# A minibinder against a Mycoplasmatota cupin

Target, a cupin from Mycoplasmatota: MKLYDTYDLLGIGYQKIFNFQSWRIAKLNYIKELDIQNLNFIECHHETDEIFVLIQGKCDMFILKEDSPKTFEHFSLETQKIYRIPKGVYHAHALSKDAQILIIEEDDTCDGNSHRVYLNEQEIKNLQLSTCGGN

Starting binder: GLSLAEQRKRVEARIARIMQQIAEIKAEPDDSEARKQRLAEKDEELVSAHLELRRIEIAMEEERKAQQ

Predicted complex (target, then binder):
Amino acid sequence: MKLYDTYDLLGIGYQKIFNFQSWRIAKLNYIKELDIQNLNFIECHHETDEIFVLIQGKCDMFILKEDSPKTFEHFSLETQKIYRIPKGVYHAHALSKDAQILIIEEDDTCDGNSHRVYLNEQEIKNLQLSTCGGN
Amino acid sequence: GLSLAEQRKRVEARIARIMQQIAEIKAEPDDSEARKQRLAEKDEELVSAHLELRRIEIAMEEERKAQQ
Repeated sequence: MKLYDTYDLLGIGYQKIFNFQSWRIAKLNYIKELDIQNLNFIECHHETDEIFVLIQGKCDMFILKEDSPKTFEHFSLETQKIYRIPKGVYHAHALSKDAQILIIEEDDTCDGNSHRVYLNEQEIKNLQLSTCGGN
Repeated sequence: GLSLAEQRKRVEARIARIMQQIAEIKAEPDDSEARKQRLAEKDEELVSAHLELRRIEIAMEEERKAQQ
């Protein structure tokens, strides 16, 4: 009989670890779709805030500011900080290969209560350029 | 004019309506180019509505802070 549980933070992409009541803890690790060179969509969740905590590596966050045309606010996550992305806020994130991130959100979050929007070529270029500090 | 709380409720209702319309379009048996165009238009409407909701929520928080 175990008196406590332990969980490894290594993995691939998004993986649920466990929940207690309504909120779950998940881990987010590198997967090629989250490489800055391959990032091509933004997403929001209608029924949850999403908490990001960077454990190691690098994570670039992109928050949709305006549409038509789409503009983004970019920041790199810092360790020892908690970031809350409110429900309904469109965002994307790009990971370094060694990134380890803890995510907290409603356990019932799924494709059915989320909205994903794929970006066109100019929007992808604008998003990637925001990481370089412009021209 | 409408209070910020009433504006928020109206935008939330609009978001729910758009999400229902998207679900209905996706449930259609036809996968025509016209259907794809209608989905793309609804996707853009939903993004716009969420941005408006965020602006209202920021304004409500700023009002709350000003009363502290």

Nothing here was measured: every structure and every effect on binding is a prediction.

## The target's histidines and the patch around Leu64

The first mutant combined M19Q and D43Q. On the binder's first helix, Met19 rested against the target's His46; on its second, Asp43 hydrogen-bonded to the target's His115. The mutant was predicted to bind far less tightly than the starting design, which remained the reference, the best design so far. Gln19 formed a hydrogen bond to His46, while Gln43 touched His115 without one. A carboxylate may suit that histidine better than a neutral amide.

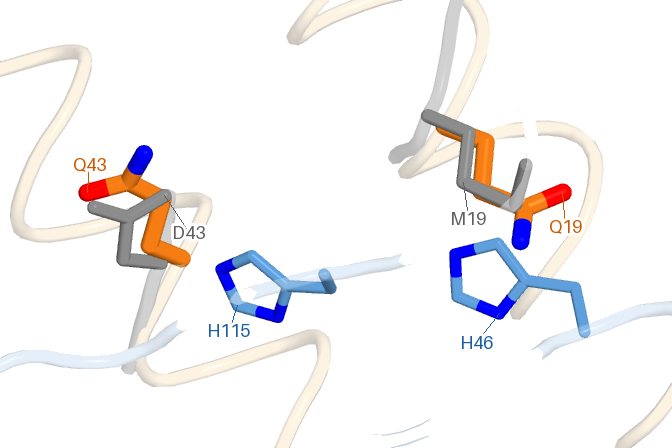
D43Q and M19Q beside the target's His115 and His46, with old side chains gray, new ones orange and target residues blue. Here and below, any dashes link polar atoms that lie close in one sampled model; the text goes by what most predictions agree on, which may be fewer bonds.

Next came I22F and L51E. The binder's Ile22 grazed the target's His115, and Leu51 lay against the target's Leu64, Glu66 and Asp67. With these swaps, the predicted interaction weakened sharply, and no reliable binding arrangement emerged. Glutamate may have been repelled by the acidic patch, although the bulky Phe22 could also have contributed.

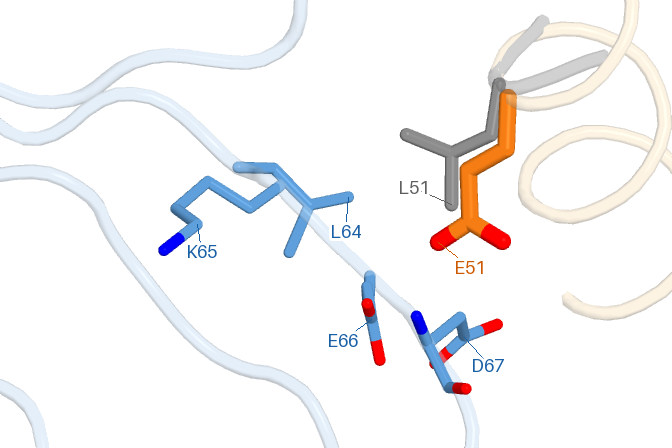
L51E overlaid on the reference pose, near the target's Leu64, Lys65, Glu66 and Asp67.

M19E and D43G replaced the binder's methionine at the target's His46 and its aspartate at His115. This mutant was modelled to engage the target less tightly than the reference. Glu19 touched and hydrogen-bonded to His46, but Gly43 hardly reached His115, and the binder's His50 lost the target's Cys44. The new bond apparently did not make up for these losses.

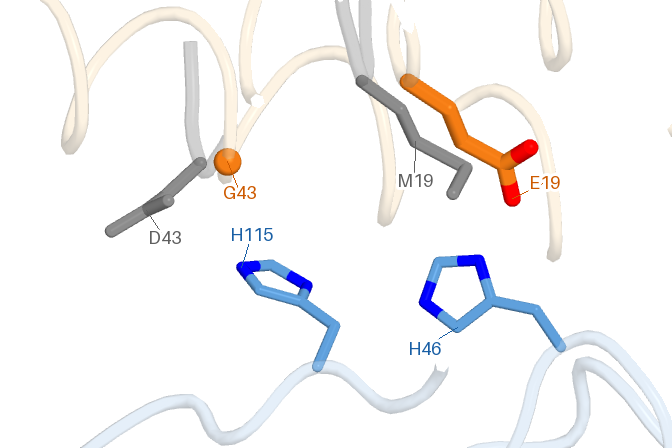
M19E and D43G with the target's His46 and His115.

L46M and E57R both fell on the second helix, where Leu46 touched the target's His115 and Glu57 had no lasting partner. The pair was predicted to make the binder more potent, and this mutant became the reference. The binder's flexible Met46 spanned the target's His46 and His115. Arg57 met the target's Lys87 and hydrogen-bonded to its backbone, despite their like charges. The binder's Arg54 also gained backbone bonds to the target's Leu64 and Lys65, and Met19 reached the target's Asn113. The broader contact probably helped, though neither swap was tested alone.

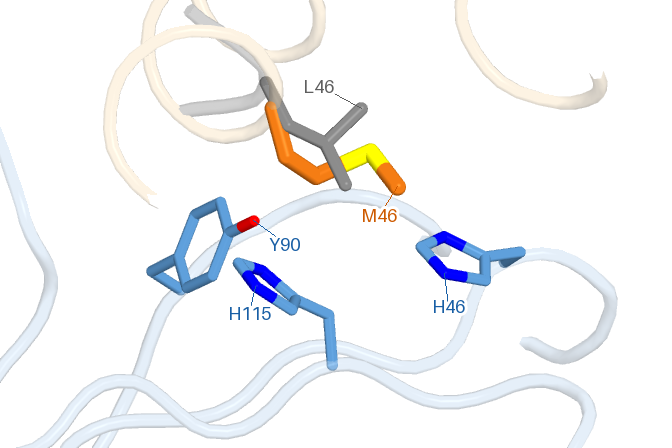
L46M among the target's His46, Tyr90 and His115.

I15P and R54Q followed. The binder's Ile15 skimmed the target's His46, while Arg54 bonded to the backbone of Leu64 and Lys65. This mutant was computed to bind more tightly than the reference, and both swaps were carried forward. Pro15 still only skimmed His46, and Gln54 kept just the Leu64 bond. The binder's Arg57 shifted from the target's Lys87 to Pro86, which may have eased charge repulsion. Otherwise the contacts did little to explain the gain, and proline usually strains a helix.

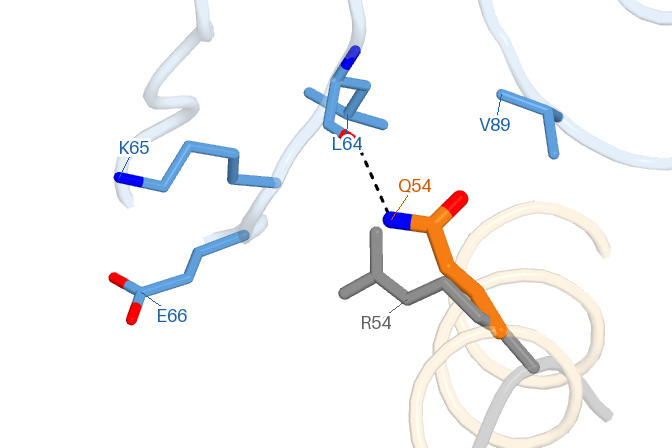
R54Q beside the target's Leu64, Lys65, Glu66 and Val89.

P15L and D43A altered the binder's light touch on the target's His46 and its hydrogen bond to His115. Once they were introduced, the modelled interaction became much weaker. Leu15 found no stable partner, and Ala43, too short and unable to form that bond, only brushed His115. Losing the aspartate was again a plausible cause.

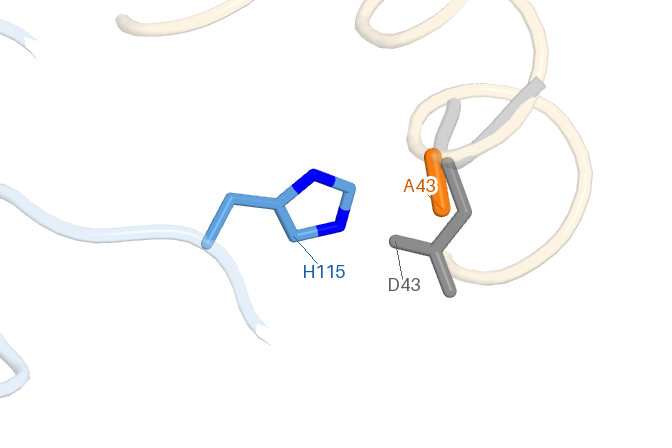
D43A next to the target's His115.

## Around the target's Tyr90 and His115

The next mutant carried I18L and H50N. The binder's Ile18 had no steady contact, whereas His50 sat among the target's Cys44, His46, Gly88 and Tyr90, bonding to His46 and the Gly88 backbone. The mutant was predicted to engage the target more tightly and became the reference. Leu18 stayed out of the interface. Asn50 hydrogen-bonded to His46 and Tyr90, while the binder's Pro15 settled against His46 and Met19 reached the target's Asn113 and Ser114. The smaller amide may have let the first helix approach more closely, though Leu18 could have acted indirectly.

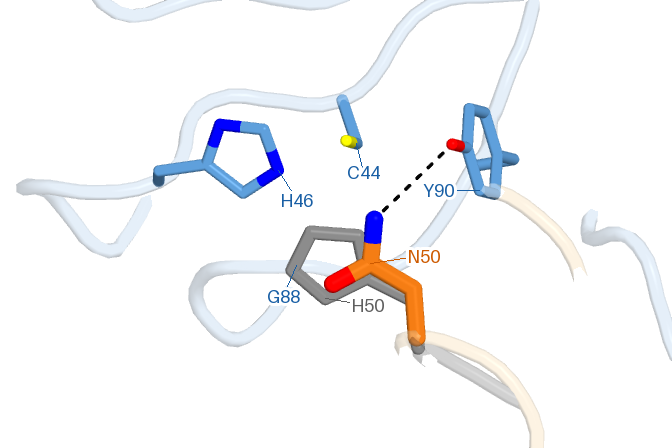
H50N among the target's Cys44, His46, Gly88 and Tyr90.

V47Y and R57N replaced a binder valine lying on the target's Asp67 and Tyr90 and the arginine on Pro86. The predictions suggested a far less potent binder, and the reference stood. Tyr47 bonded to Asp67 and additionally reached the target's Leu64, Lys70 and Val117. However, the binder's Leu51 lost Leu64 and Glu66, and Asn57 held no contact. The large ring may have won its contacts by displacing a neighbor.

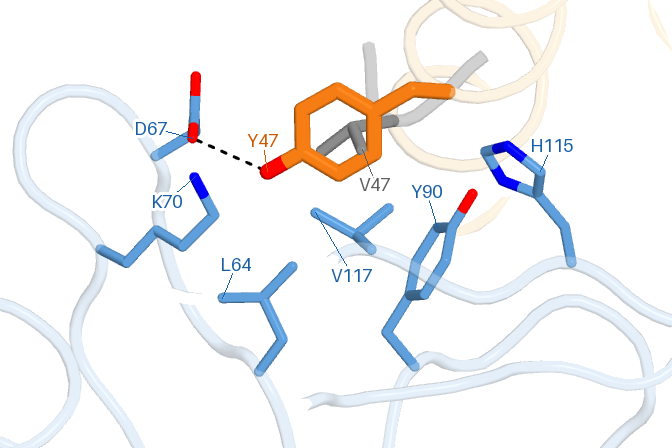
V47Y with the target's Leu64, Asp67, Lys70, Tyr90, His115 and Val117.

I22R and D43L changed two binder residues facing the target's His115, one grazing it and one bonded to it. Predicted binding was far looser than for the reference, with no dependable placement on the target. Leucine cannot supply the aspartate's hydrogen bond, and arginine added bulk and positive charge nearby; either could have mattered.

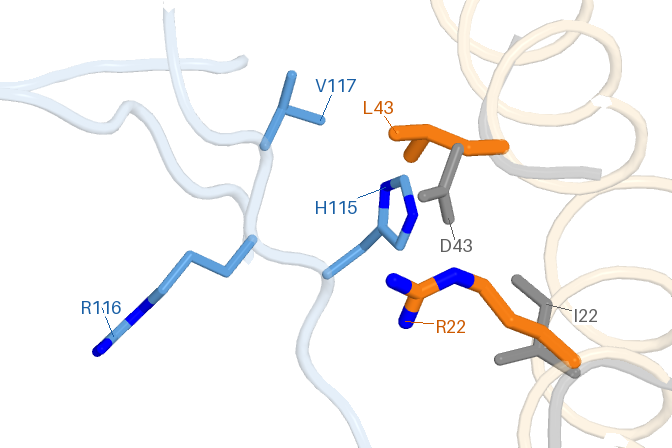
D43L and I22R superimposed on the reference pose, beside the target's His115, Arg116 and Val117.

I22K and D43A replaced the same neighbors of His115. With them in place, the computed interaction weakened greatly. Lys22 and Ala43 made only glancing contact with His115, and the binder's Asn50 lost its bond to the target's His46. Pro15 and Met19 also shed contacts, suggesting that Asp43 helped position the wider interface.

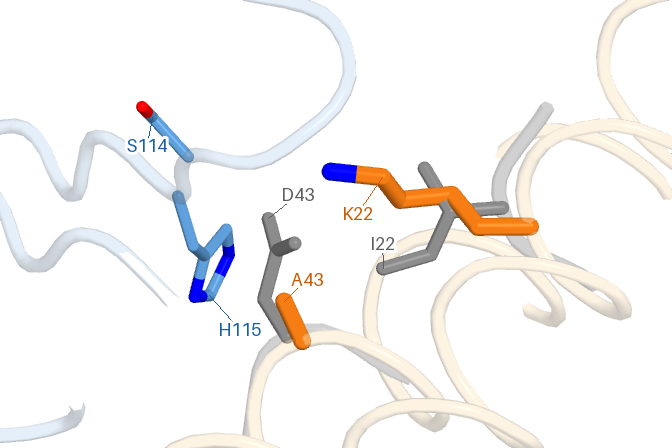
D43A and I22K near the target's Ser114 and His115.

P15I and M19E lay on the first helix, where both old residues touched the target's His46 and Met19 also covered Asn113 and Ser114. The mutant was expected to engage the target less tightly than the reference. Ile15 kept its contact and Glu19 bonded to His46, but Asn113 and Ser114 were released. The binder's Gln54 and Arg57 moved to the target's Lys87 backbone. Methionine's nonpolar reach may have been worth more than a hydrogen bond.

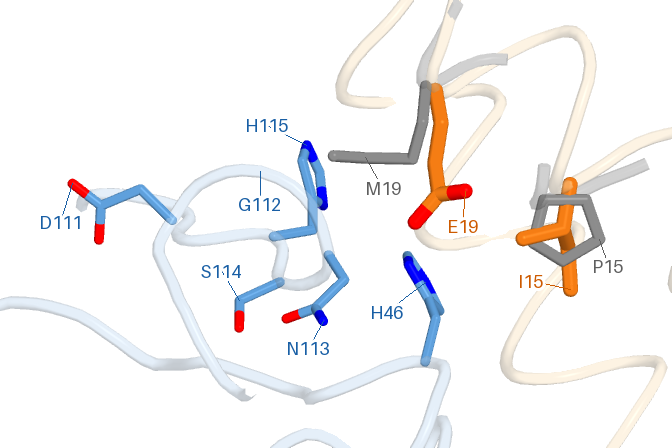
M19E and P15I with the target's His46 and its stretch from Asp111 to His115.

## The site between the target's His46, Gly88 and Tyr90

I22S and N50V replaced the binder's isoleucine near the target's His115 and the asparagine bonded to His46 and Tyr90. They were predicted to leave the binder much less potent. Ser22 had no steady partner, and Val50 touched Gly88 and Tyr90 without hydrogen bonding. The binder's Gln54 also lost its bond to the target's Leu64. Nonpolar contact alone seemed insufficient at position 50.

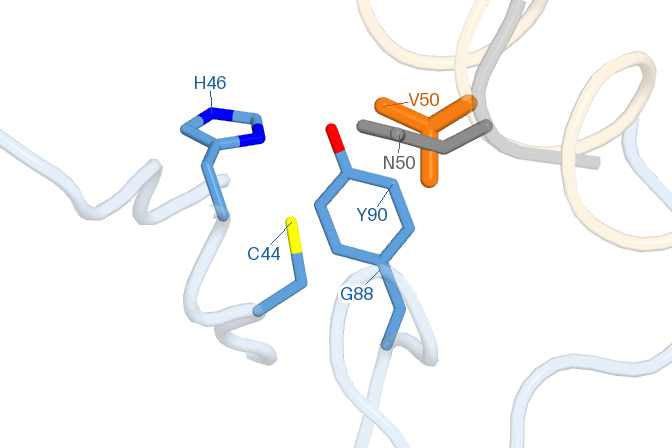
N50V among the target's Cys44, His46, Gly88 and Tyr90.

I22V and N50Q were milder swaps of the same isoleucine and bridging asparagine. This mutant was modelled to bind less tightly than the reference. Val22 fell short of the target, and Gln50 kept the bond to His46 but not to Tyr90. The extra methylene probably spoiled the amide's fit between them.

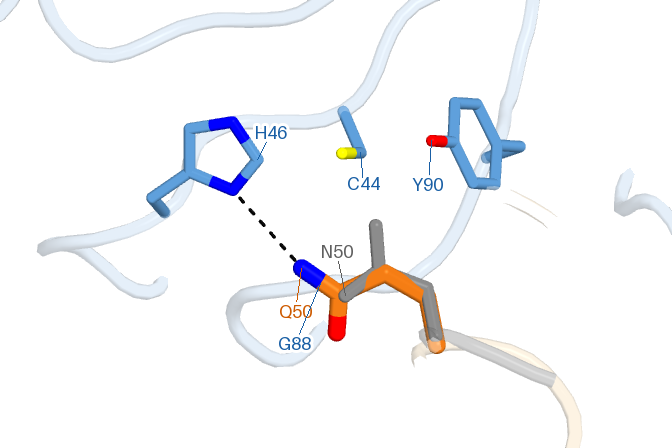
N50Q with the target's Cys44, His46, Gly88 and Tyr90.

M46R and N50H changed the binder's methionine across the target's two histidines and its asparagine at His46 and Tyr90. After these swaps, the predicted interaction was far weaker, and the complex could not be modelled with confidence. Earlier designs had accommodated His50, so suspicion fell more on the charged Arg46, without proof.

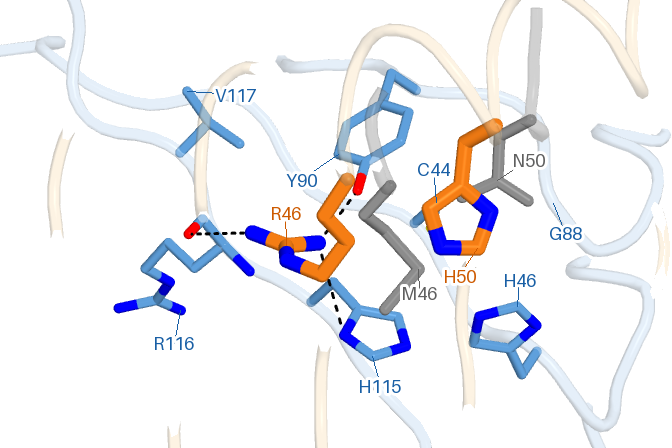
N50H and M46R laid onto the reference pose, with the target's Cys44, His46, Gly88, Tyr90, His115, Arg116 and Val117.

N50F and R57L replaced that asparagine and the binder's arginine on the target's Pro86. The mutant was computed to engage the target far less tightly than the reference. Phe50 touched the target's Cys44, His46, Gly88 and Tyr90 but offered no hydrogen bonds, and Leu57 lost Pro86. The binder's Pro15 and Met19 gave up contacts too, so the ring may have propped the first helix away.

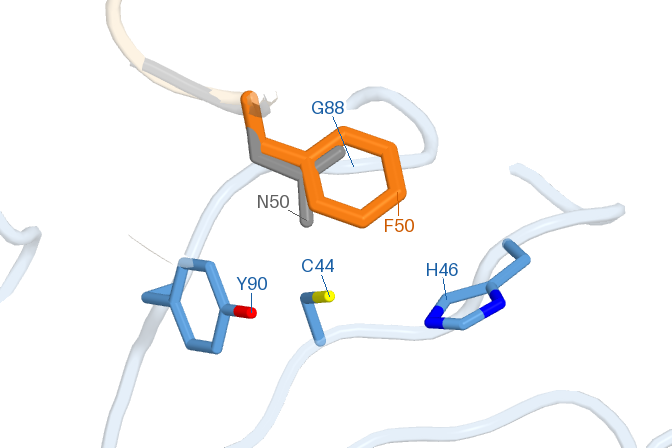
N50F amid the target's Cys44, His46, Gly88 and Tyr90.

N50T and R57G shrank the same residues, which had held the target's His46, Tyr90 and Pro86. By prediction, they lowered the binder's potency steeply. Thr50 touched Gly88 and Tyr90, but its hydroxyl did not reproduce the amide's bonds. Gly57 made no lasting contact and may also have loosened the helix.

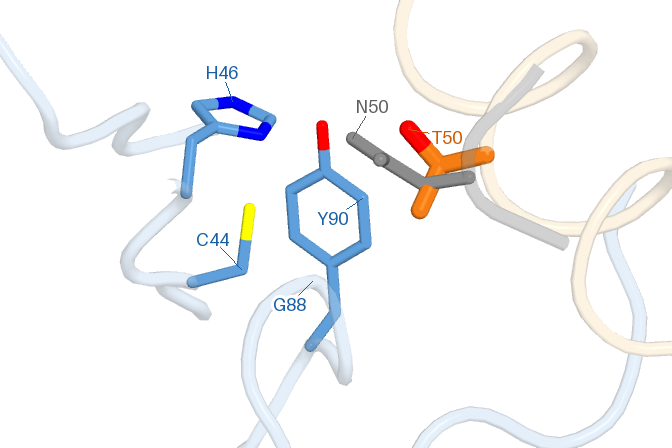
N50T beside the target's Cys44, His46, Gly88 and Tyr90.

## The target's His115 and its acidic patch

D43L and L51Y replaced the binder's aspartate bonded to the target's His115 and its leucine on Leu64, Glu66 and Asp67. The mutant was predicted to bind far less tightly than the reference, and no trustworthy pose was found. Losing the aspartate's bond may have been enough, though tyrosine could also have crowded the patch.

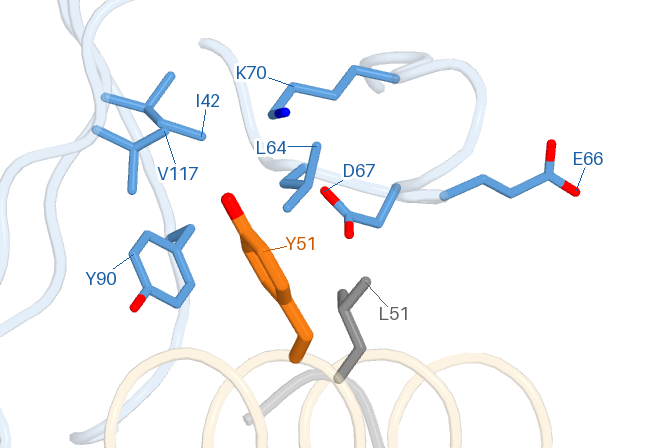
L51Y overlaid on the reference pose, with the target's Ile42, Leu64, Glu66, Asp67, Lys70, Tyr90 and Val117.

## What the predictions favor

The best design carried I15P, I18L, L46M, H50N, R54Q and E57R. It was predicted to bind far better than the starting binder, with a confidently modelled interface.

Its sequence: GLSLAEQRKRVEARPARLMQQIAEIKAEPDDSEARKQRLAEKDEEMVSANLELQRIRIAMEEERKAQQ

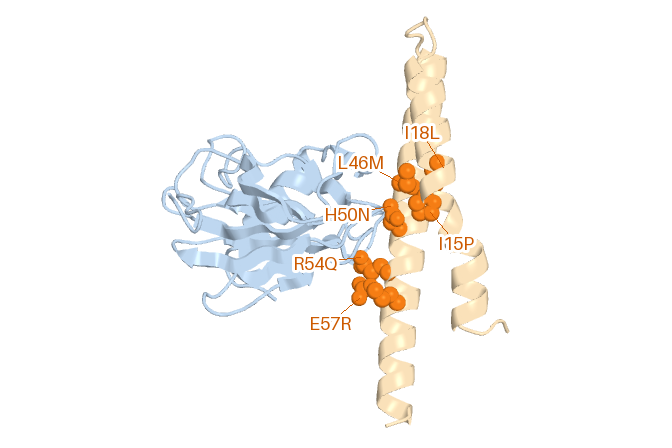
The whole final complex, with the target pale blue, the binder pale orange and side chains that differ from the start as orange spheres.

Because swaps always came in pairs, each preference is an inference. The predictions favored two short polar side chains on the binder: Asp43, bonded to the target's His115, and Asn50, bridging the target's His46 and Tyr90. Around them they favored flexible nonpolar residues, with Met46 across both histidines and Met19 over His46, Asn113 and Ser114. Modest aliphatic residues, Val47 and Leu51, suited the target's Leu64, Asp67 and Tyr90 surface. At the edges, the binder's Pro15 met the target's His46, Gln54 bonded to the Leu64 backbone, and Arg57 reached Pro86.

The predictions argued against replacing Asp43, putting longer or nonpolar residues or threonine at 50, making position 19 polar, or shortening Arg57. They also disfavored mutants with arginine at 46, glutamate at 51, tyrosine at 47 or 51, or any tested replacement for Ile22. Extra contacts from a bulky side chain did not compensate when those of its neighbors were lost.